Designing a nanobody against a Staphylococcus aureus pathogenicity island protein

Target sequence: MQNLLRTSVQENKIFQSLSSQTKSILLKKIMRYKKNDYLQFSTFEDTHISKQEFYILMSDLEDKKLVSKVLEVYSPYTKNSTGLILDEIIHFNDTLICDETDEDFEITPDNVKVKYKVII

Starting nanobody: QVQLQESGGGLVQPGGSLRLSCAASGSISDLNYIGWYRQPPGKQREWVATIFEGGSIYYADSVKGRFAISRDNAKNTVYLQMNDLKPEDTAVYYCNAREDDATSWGQGTQVTVSS

Predicted complex (target, then binder):
């Protein structure tokens, strides 16, 4: 599975246009990801990949069924992840309780982050 | 902090269409999200549709299939195409965006759906 993820990244035209240093660092980081791990742009900023380039790469991986786009819910009080993913059971405007503060909050676009779940 | 200005609101009959625009003062590709809320008369503001960074689009259940959100990064503008409008769509529509820790709201544009 890691070989397929690496191979798919290496075949991507945006990846191929990156500097040799950015390619090396990016591949090294990508190879550390396993099934059920989450990719996000903030983790890759130190590779010097742009936000646009990162999302084009993620779209290619999603088209190949290697990752899936998800929304992770964060507490508006602590700014920490709740560990919850929006799905059929949890929706926007649902109310959750922040475990750290025992205060409730409504799920809105302001308290979720886009991530890409590795599915293989 | 990005500045947002809505336009395109108005009076329309049920079943009609309107397209709202939201012009941003800066690059919308750098935003965490940009989208639309609305405030019906006498009610709390409610979420309508959002484009997240990375291009993911989400809609409130009440507007799915009738509304379409889109963006033009070159013009730094987000659109809300509203079709098959109903009286319950009457509201002030607000453009909303977030850049890092700063949330921005436009001043709103009135949409009235009346027979």
């Amino acid at each position: 599975m890691q070989n397929l993820l690496r191979t798919s990244v290496q075949e991507n035209k945006i990846f191929q246009s990156l500097s040799s240093q950015t390619k090396s660092i990016l591949l090294k980081k990508i190879m550390r990801y396993k099934k059920n791990d989450y990719l996000q742009f903030s983790t890759f900023e130190d590779t010097h990949i742009s936000k646009q380039e990162f999302y084009i790469l993620m779209s290619d991986l999603e088209d190949k069924k290697l990752v899936s786009k998800v929304l992770e819910v964060y507490s508006p009080y602590t700014k920490n992840s709740t560990g919850l993913i929006l799905d059929e059971i949890i929706h926007f405007n649902d109310t959750l309780i922040c475990d750290e503060t025992d205060e409730d909050f409504e799920i809105t676009p302001d308290n979720v982050k886009v991530k890409y779940k590795v599915i293989i | 902090q990005v500045q947002l200005q809505e336009s395109g609101g108005g009076l329309v009959q049920p079943g009609g269409s309107l397209r709202l625009s939201c012009a941003a003062s800066g690059s919308i590709s750098d935003l965490n999200y940009i989208g639309w809320y609305r405030q019906p008369p006498g009610k709390q503001r409610e979420w309508v549709a959002t484009i997240f960074e990375g291009g993911s689009i989400y809609y409130a259940d009440s507007v799915k299939g009738r509304f379409a959100i889109s963006r033009d990064n070159a013009k730094n503008t987000v659109y809300l195409q509203m079709n098959d409008l109903k009286p319950e769509d009457t509201a002030v529509y607000y453009c909303n965006a977030r850049e890092d820790d700063a949330t921005s709201w436009g001043q709103g544009t009135q949409v009235t759906v009346s027979s």

The target site spans helical residues K51, Q52 and Y55, strand residues including K69, L71, V112 and V114, and loop residues including I90, F92, P109 and D110. Numbering runs sequentially along each chain, without an antibody scheme. Every structure and outcome here is computed, and none is measured. Each step mutates the baseline, the best nanobody so far.

Step 1. What do Y33N in CDR1 and Y58D in CDR2 do? Prediction: They greatly impair binding. The binder's Y33 lies against target P109 and hydrogen-bonds to D110, while its Y58 rests on target L71 and F92. The variant has no reliable pose, plausibly because small polar groups cannot replace these rings.

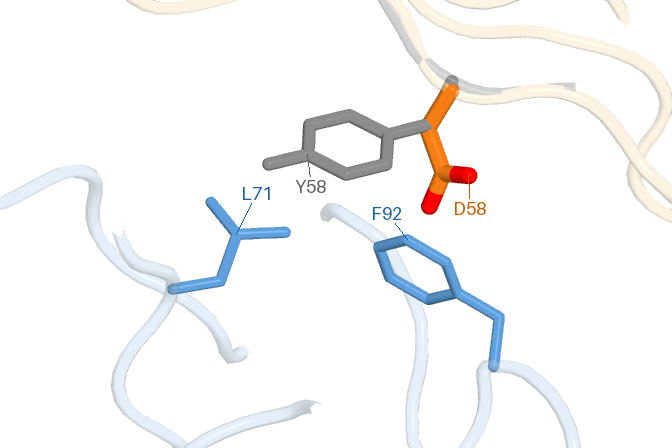
Y58D overlaid on the earlier pose beside target L71 and F92, with the old side chain gray, the new orange and target residues blue. The close-ups each come from a single predicted structure, whose polar contacts are dashed; the text counts only contacts that most of the models share.

Step 2. How do S29D in CDR1 and E53N in CDR2 fare? Prediction: Binding suffers badly, and the placement becomes uncertain. The binder's S29 has no stable contact, but its E53 forms a salt bridge with target K51 and touches Y55. Neutral asparagine cannot keep that charge pairing, which may contribute.

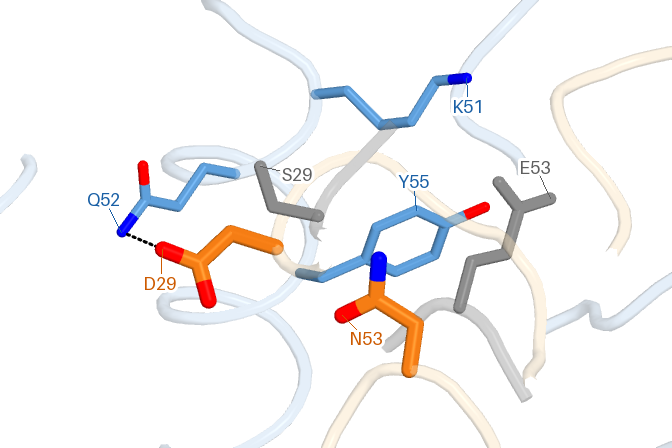
E53N and S29D with target K51, Q52 and Y55.

Step 3. What follows from D30I, F52A, G54S and S56D? Prediction: They impair binding severely, leaving no dependable pose. The binder's D30 and G54 only graze the target, and its S56 hydrogen-bonds to target K69. Its F52 covers target L71, F92, P109, V112 and V114, a hydrophobic patch that alanine is probably too small to fill.

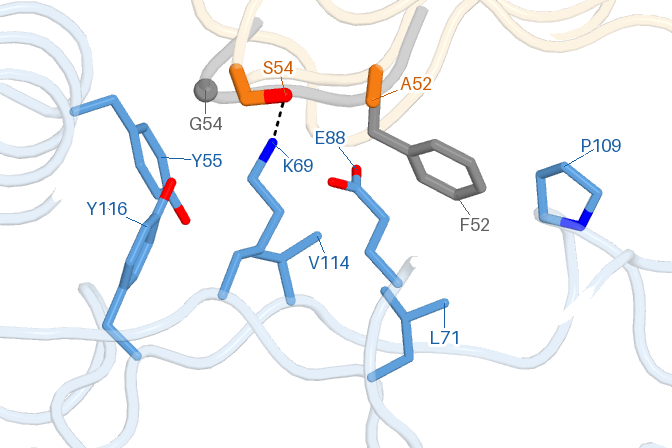
F52A and G54S with target residues including K69, L71, P109 and V114.

Step 4. What about Y33S, F52L, E53W and G54L? Prediction: Binding is much weaker, with no clear pose. The set removes the rings against target P109 and the acid paired with target K51, so the loss cannot be assigned to one mutation.

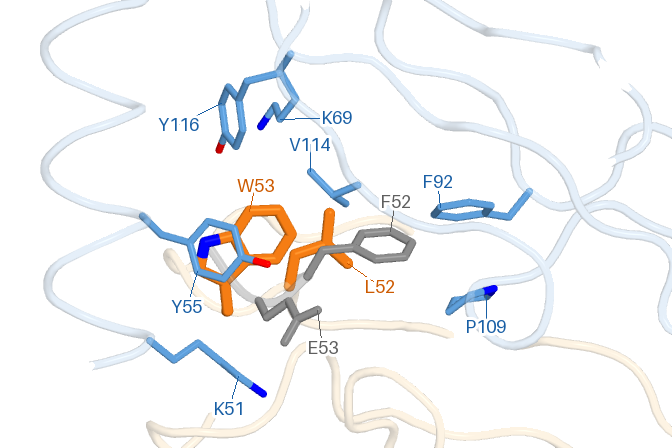
E53W and F52L with target residues including K51, Y55, F92 and P109.

Step 5. How does F52I behave alongside R98H in CDR3? Prediction: The pair impairs binding. Of the patch that binder F52 covers, isoleucine reaches only target F92. Histidine loses the arginine's salt bridge and backbone hydrogen bond to target D110, and the bridge to target K51 also disappears. Poorer hydrophobic coverage is one likely cause.

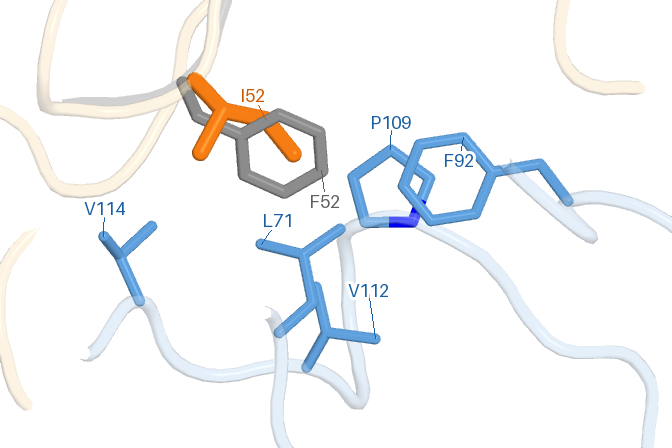
F52I with target L71, F92, P109, V112 and V114.

Step 6. What happens with E53D, G55F, R98G and T103Q? Prediction: They improve binding and become part of the baseline. The binder's D53 keeps the salt bridge to target K51 and adds a hydrogen bond to target Y55, which the new phenylalanine also leans on. In CDR3, Q103 retains threonine's hydrogen bond to target D110 and adds packing. R98G gives up a salt bridge to that aspartate but removes a positive charge near target K79. No single mutation can take the credit.

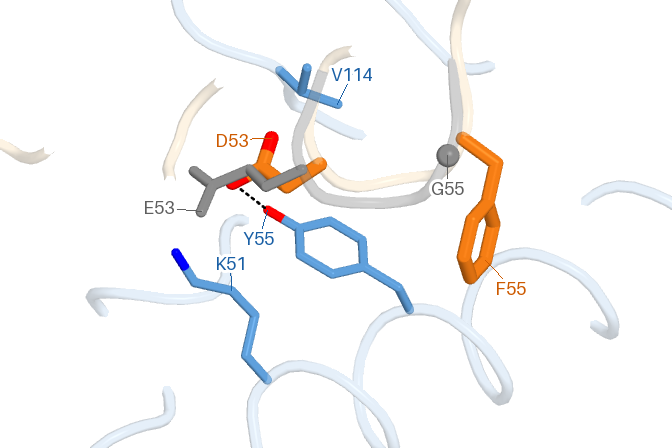
E53D and G55F with target K51, Y55 and V114.

Step 7. What is the effect of F52D and Y58M? Prediction: Binding drops steeply, and no trustworthy pose emerges. Both original rings contact target L71 and F92. Burying an aspartate against such nonpolar residues is likely to be costly.

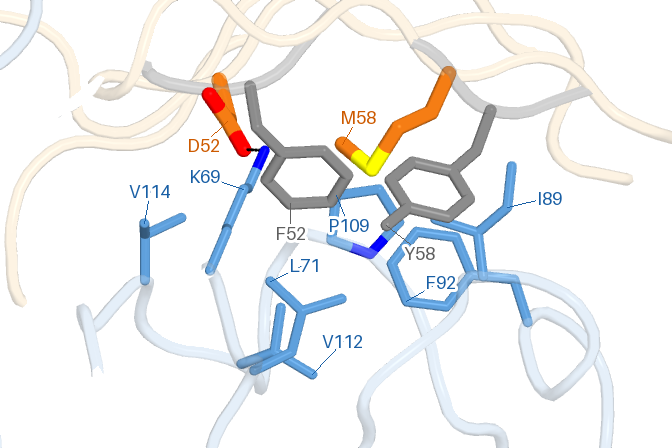
F52D and Y58M with target residues including L71, F92 and P109.

Step 8. What do T50D and F52L in CDR2 bring? Prediction: They strongly impair binding. Both original residues touch target P109, and the variant cannot be placed reliably. An acid beside that proline and a smaller side chain over the hydrophobic patch could each be responsible.

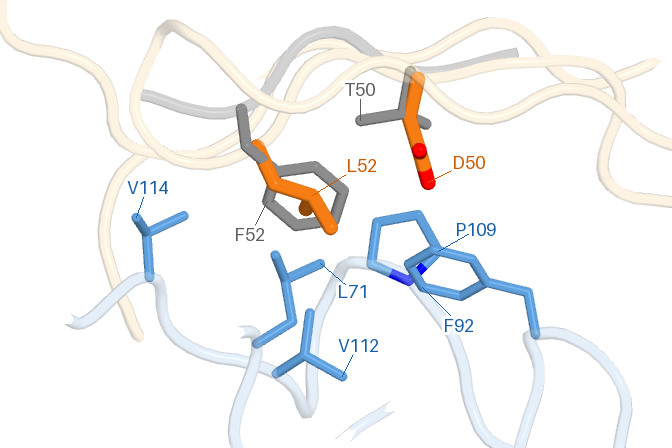
F52L and T50D on the earlier pose, with target L71, F92, P109, V112 and V114.

Step 9. How do S29A, D30G, N32Y and Y33R in CDR1 fare? Prediction: Binding is far poorer, and the pose is unresolved. In the baseline, binder S29 brushes target K51, while the D30 backbone and N32 hydrogen-bond to it. Arginine could in principle pair with target D110, but may not reproduce the tyrosine's fit against P109.

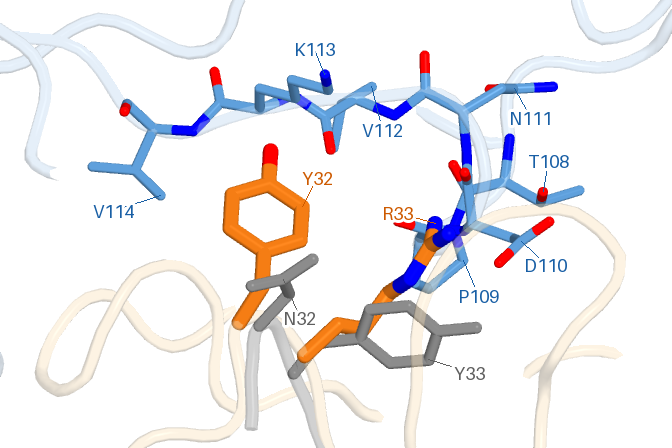
Y33R and N32Y on the earlier pose, with target residues T108 through V114.

Step 10. What comes of S29N, T50A, G54I and Y58Q? Prediction: They impair binding by a wide margin. Binder N29 remains peripheral, A50 only skims target P109, and I54 meets target Q52 in place of glycine's backbone hydrogen bond to K69. Binder Q58 keeps target F92 but loses L71, as does binder F52. The salt bridge to target K51 also goes, and new contacts elsewhere apparently fail to compensate.

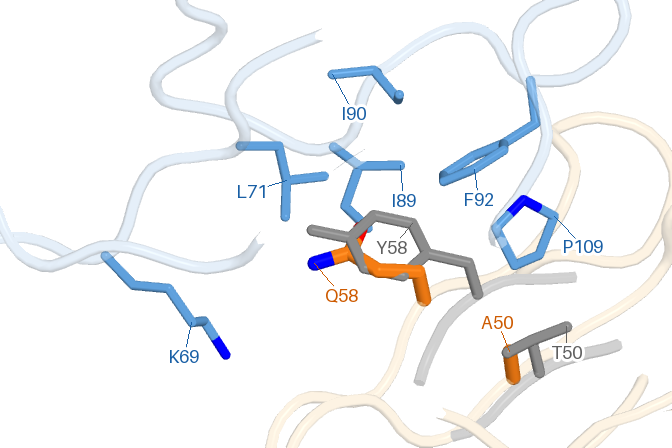
Y58Q and T50A with target residues including L71, F92 and P109.

Step 11. What about D30E, T50K, G54S and F55Y? Prediction: A large loss of binding follows, without a credible pose. The original residues contact target K51, P109, K69 and Y55, respectively. A long, charged lysine may fit poorly beside the proline, though it is not tested alone.

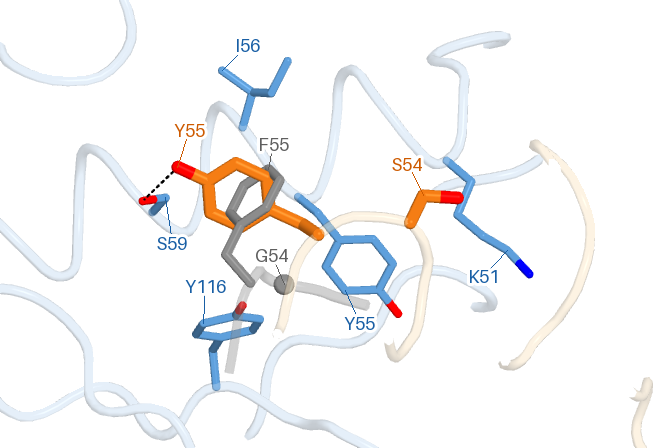
F55Y and G54S with target residues including K51, Y55 and Y116.

Step 12. What do N32L and S56G do? Prediction: They sharply impair binding and leave the placement in doubt. The asparagine hydrogen-bonds to target K51 and the serine to target K69. Neither replacement has a side chain that can do so, which may explain the result.

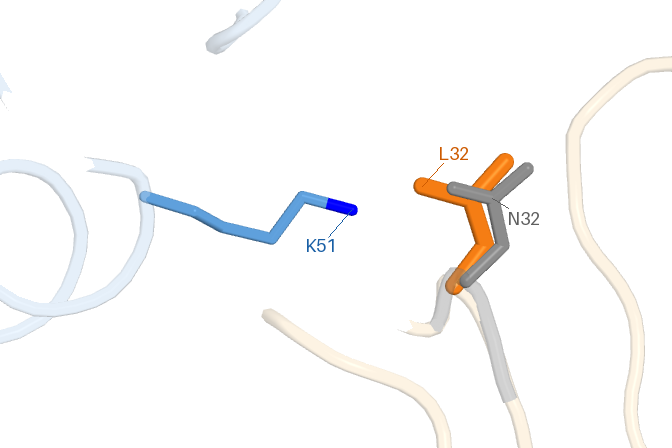
N32L on the earlier pose, with target K51.

Step 13. How do S29V and G54L perform? Prediction: Binding is essentially unchanged, and neither mutation is kept. Neither new residue holds a target contact. The hydrogen bonds from binder positions 54 and 56 to target K69 vanish, perhaps offset by new packing on target I56, I90 and V114.

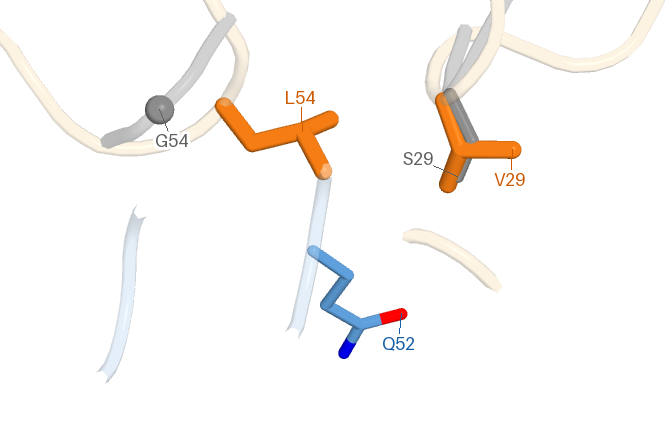
G54L and S29V with target Q52, the old binder overlaid on the new pose.

Step 14. What follows from Y33M and D53H? Prediction: Binding is heavily impaired, with no convincing pose. Methionine lacks the hydroxyl for bonding to target D110, and histidine lacks the negative charge that pairs with target K51. Either loss could matter.

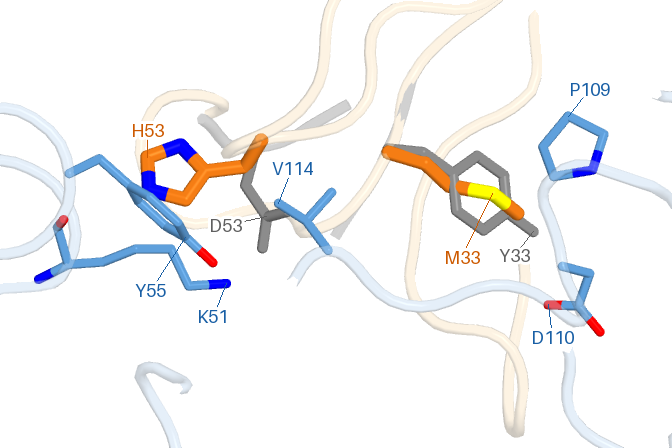
D53H and Y33M on the earlier pose, with target K51, Y55, P109 and D110.

Step 15. What happens with S29V and Y58L? Prediction: They improve binding, and both join the baseline. Binder V29 makes no lasting contact, while L58 sits on target K69 and L71 instead of L71 and F92. The pose shifts, bringing binder framework residues Y37 and W47 against target P109 and I90, and binder F55 against target K51. Since S29V also appears in the neutral step 13, leucine is the likelier contributor.

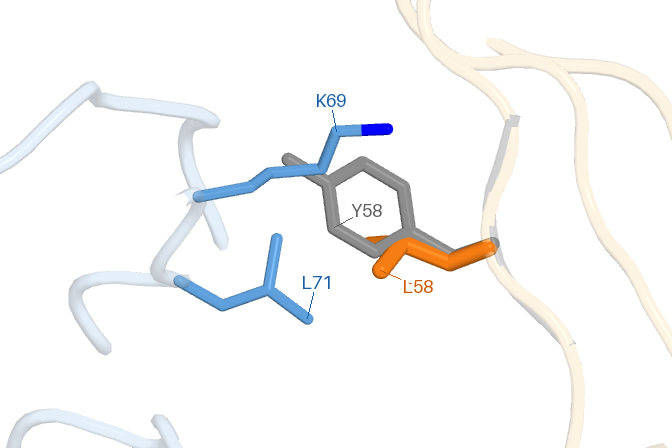
Y58L with target K69 and L71, the old binder overlaid on the new pose.

Step 16. What is the effect of F55G and Q103S? Prediction: Binding falls substantially. Glycine loses the ring's packing on target K51, Q52 and Y55, and binder D53 also lets go of target Y55. Serine barely reaches target D110, where glutamine forms a hydrogen bond. Both side chains seem too short for their partners.

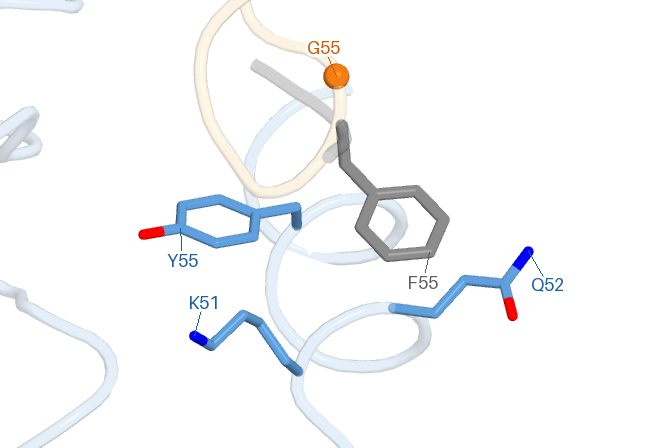
F55G with target K51, Q52 and Y55.

Step 17. How do F52W and F55N fare? Prediction: Together they greatly impair binding. Tryptophan covers the hydrophobic patch, regains target L71 and hydrogen-bonds to the target P109 backbone. Asparagine, however, leaves the target helix and only grazes K69. As in step 16, losing binder F55 is a likely cause, so tryptophan's own effect remains unclear.

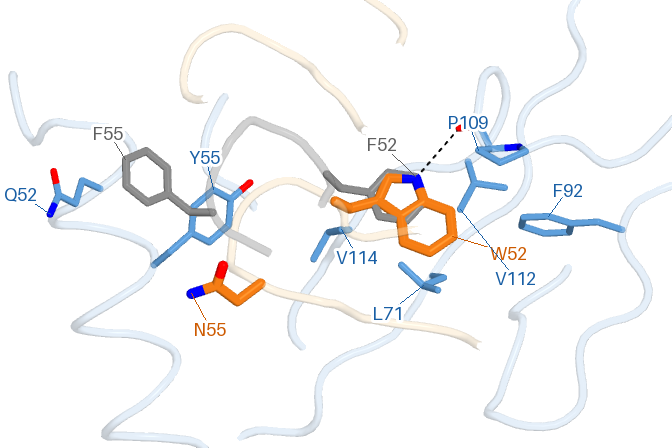
F52W and F55N with target residues including Q52, Y55, L71 and P109.

Step 18. What do S56I and L58F bring? Prediction: They improve binding and are carried forward. Binder I56 keeps serine's packing on target Y55 and V114 but drops its hydrogen bond to Y116. Binder F58 adds target V70 and I90 to leucine's contacts with K69 and L71. Broader nonpolar contact appears to outweigh the lost polar interactions, which include the salt bridge to target K51.

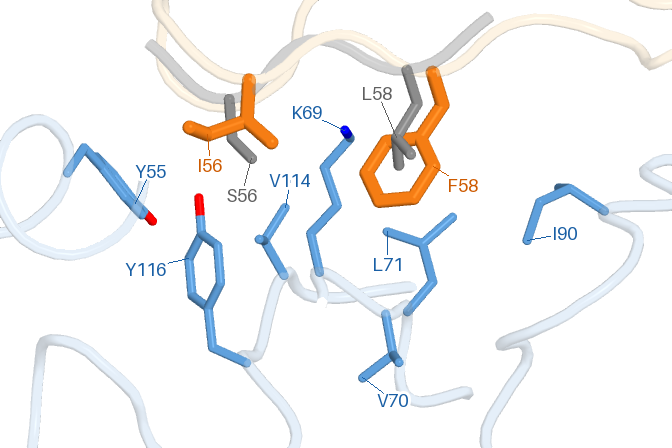
L58F and S56I with target residues including Y55, V70, L71, I90 and V114.

The best design carries S29V, E53D, G55F, S56I, Y58F, R98G and T103Q. It has a confidently modelled interface and is predicted to bind far better than the start.

Final nanobody: QVQLQESGGGLVQPGGSLRLSCAASGSIVDLNYIGWYRQPPGKQREWVATIFDGFIIFYADSVKGRFAISRDNAKNTVYLQMNDLKPEDTAVYYCNAGEDDAQSWGQGTQVTVSS

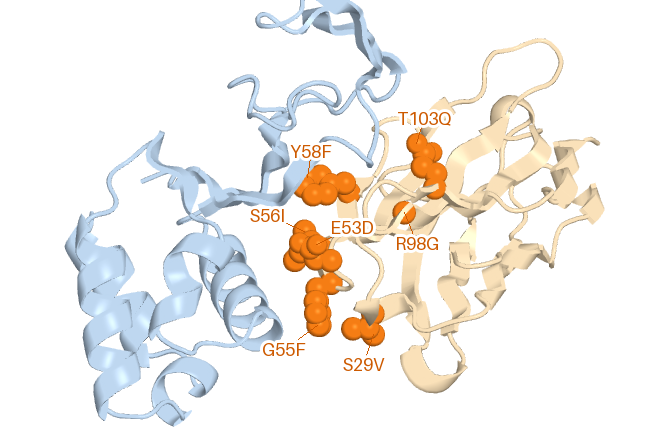
The final complex, with the target pale blue, the binder pale orange and side chains that differ from the start as orange spheres.

What does this target want from a binder? The predictions favor a largely hydrophobic CDR2. Binder F52 covers the patch around target L71, F92 and P109, F55 rests on the helix at target Q52 and Y55, and I56 bridges target Y55 and V114. Position 58 suits phenylalanine or leucine against target K69 and L71, with framework W47 covering target I90 and F92 nearby.

Around this core, they favor hydrogen-bonding side chains: binder Y33 and Q103 for target D110, and D53 for target Y55. The final design manages without salt bridges to target K51 or D110.

The predictions argue against replacing binder Y33, shrinking F52 or F55, putting a charge at 50 or 52, or placing small polar residues at 58. These mutations always come with others, so their individual effects remain inferences.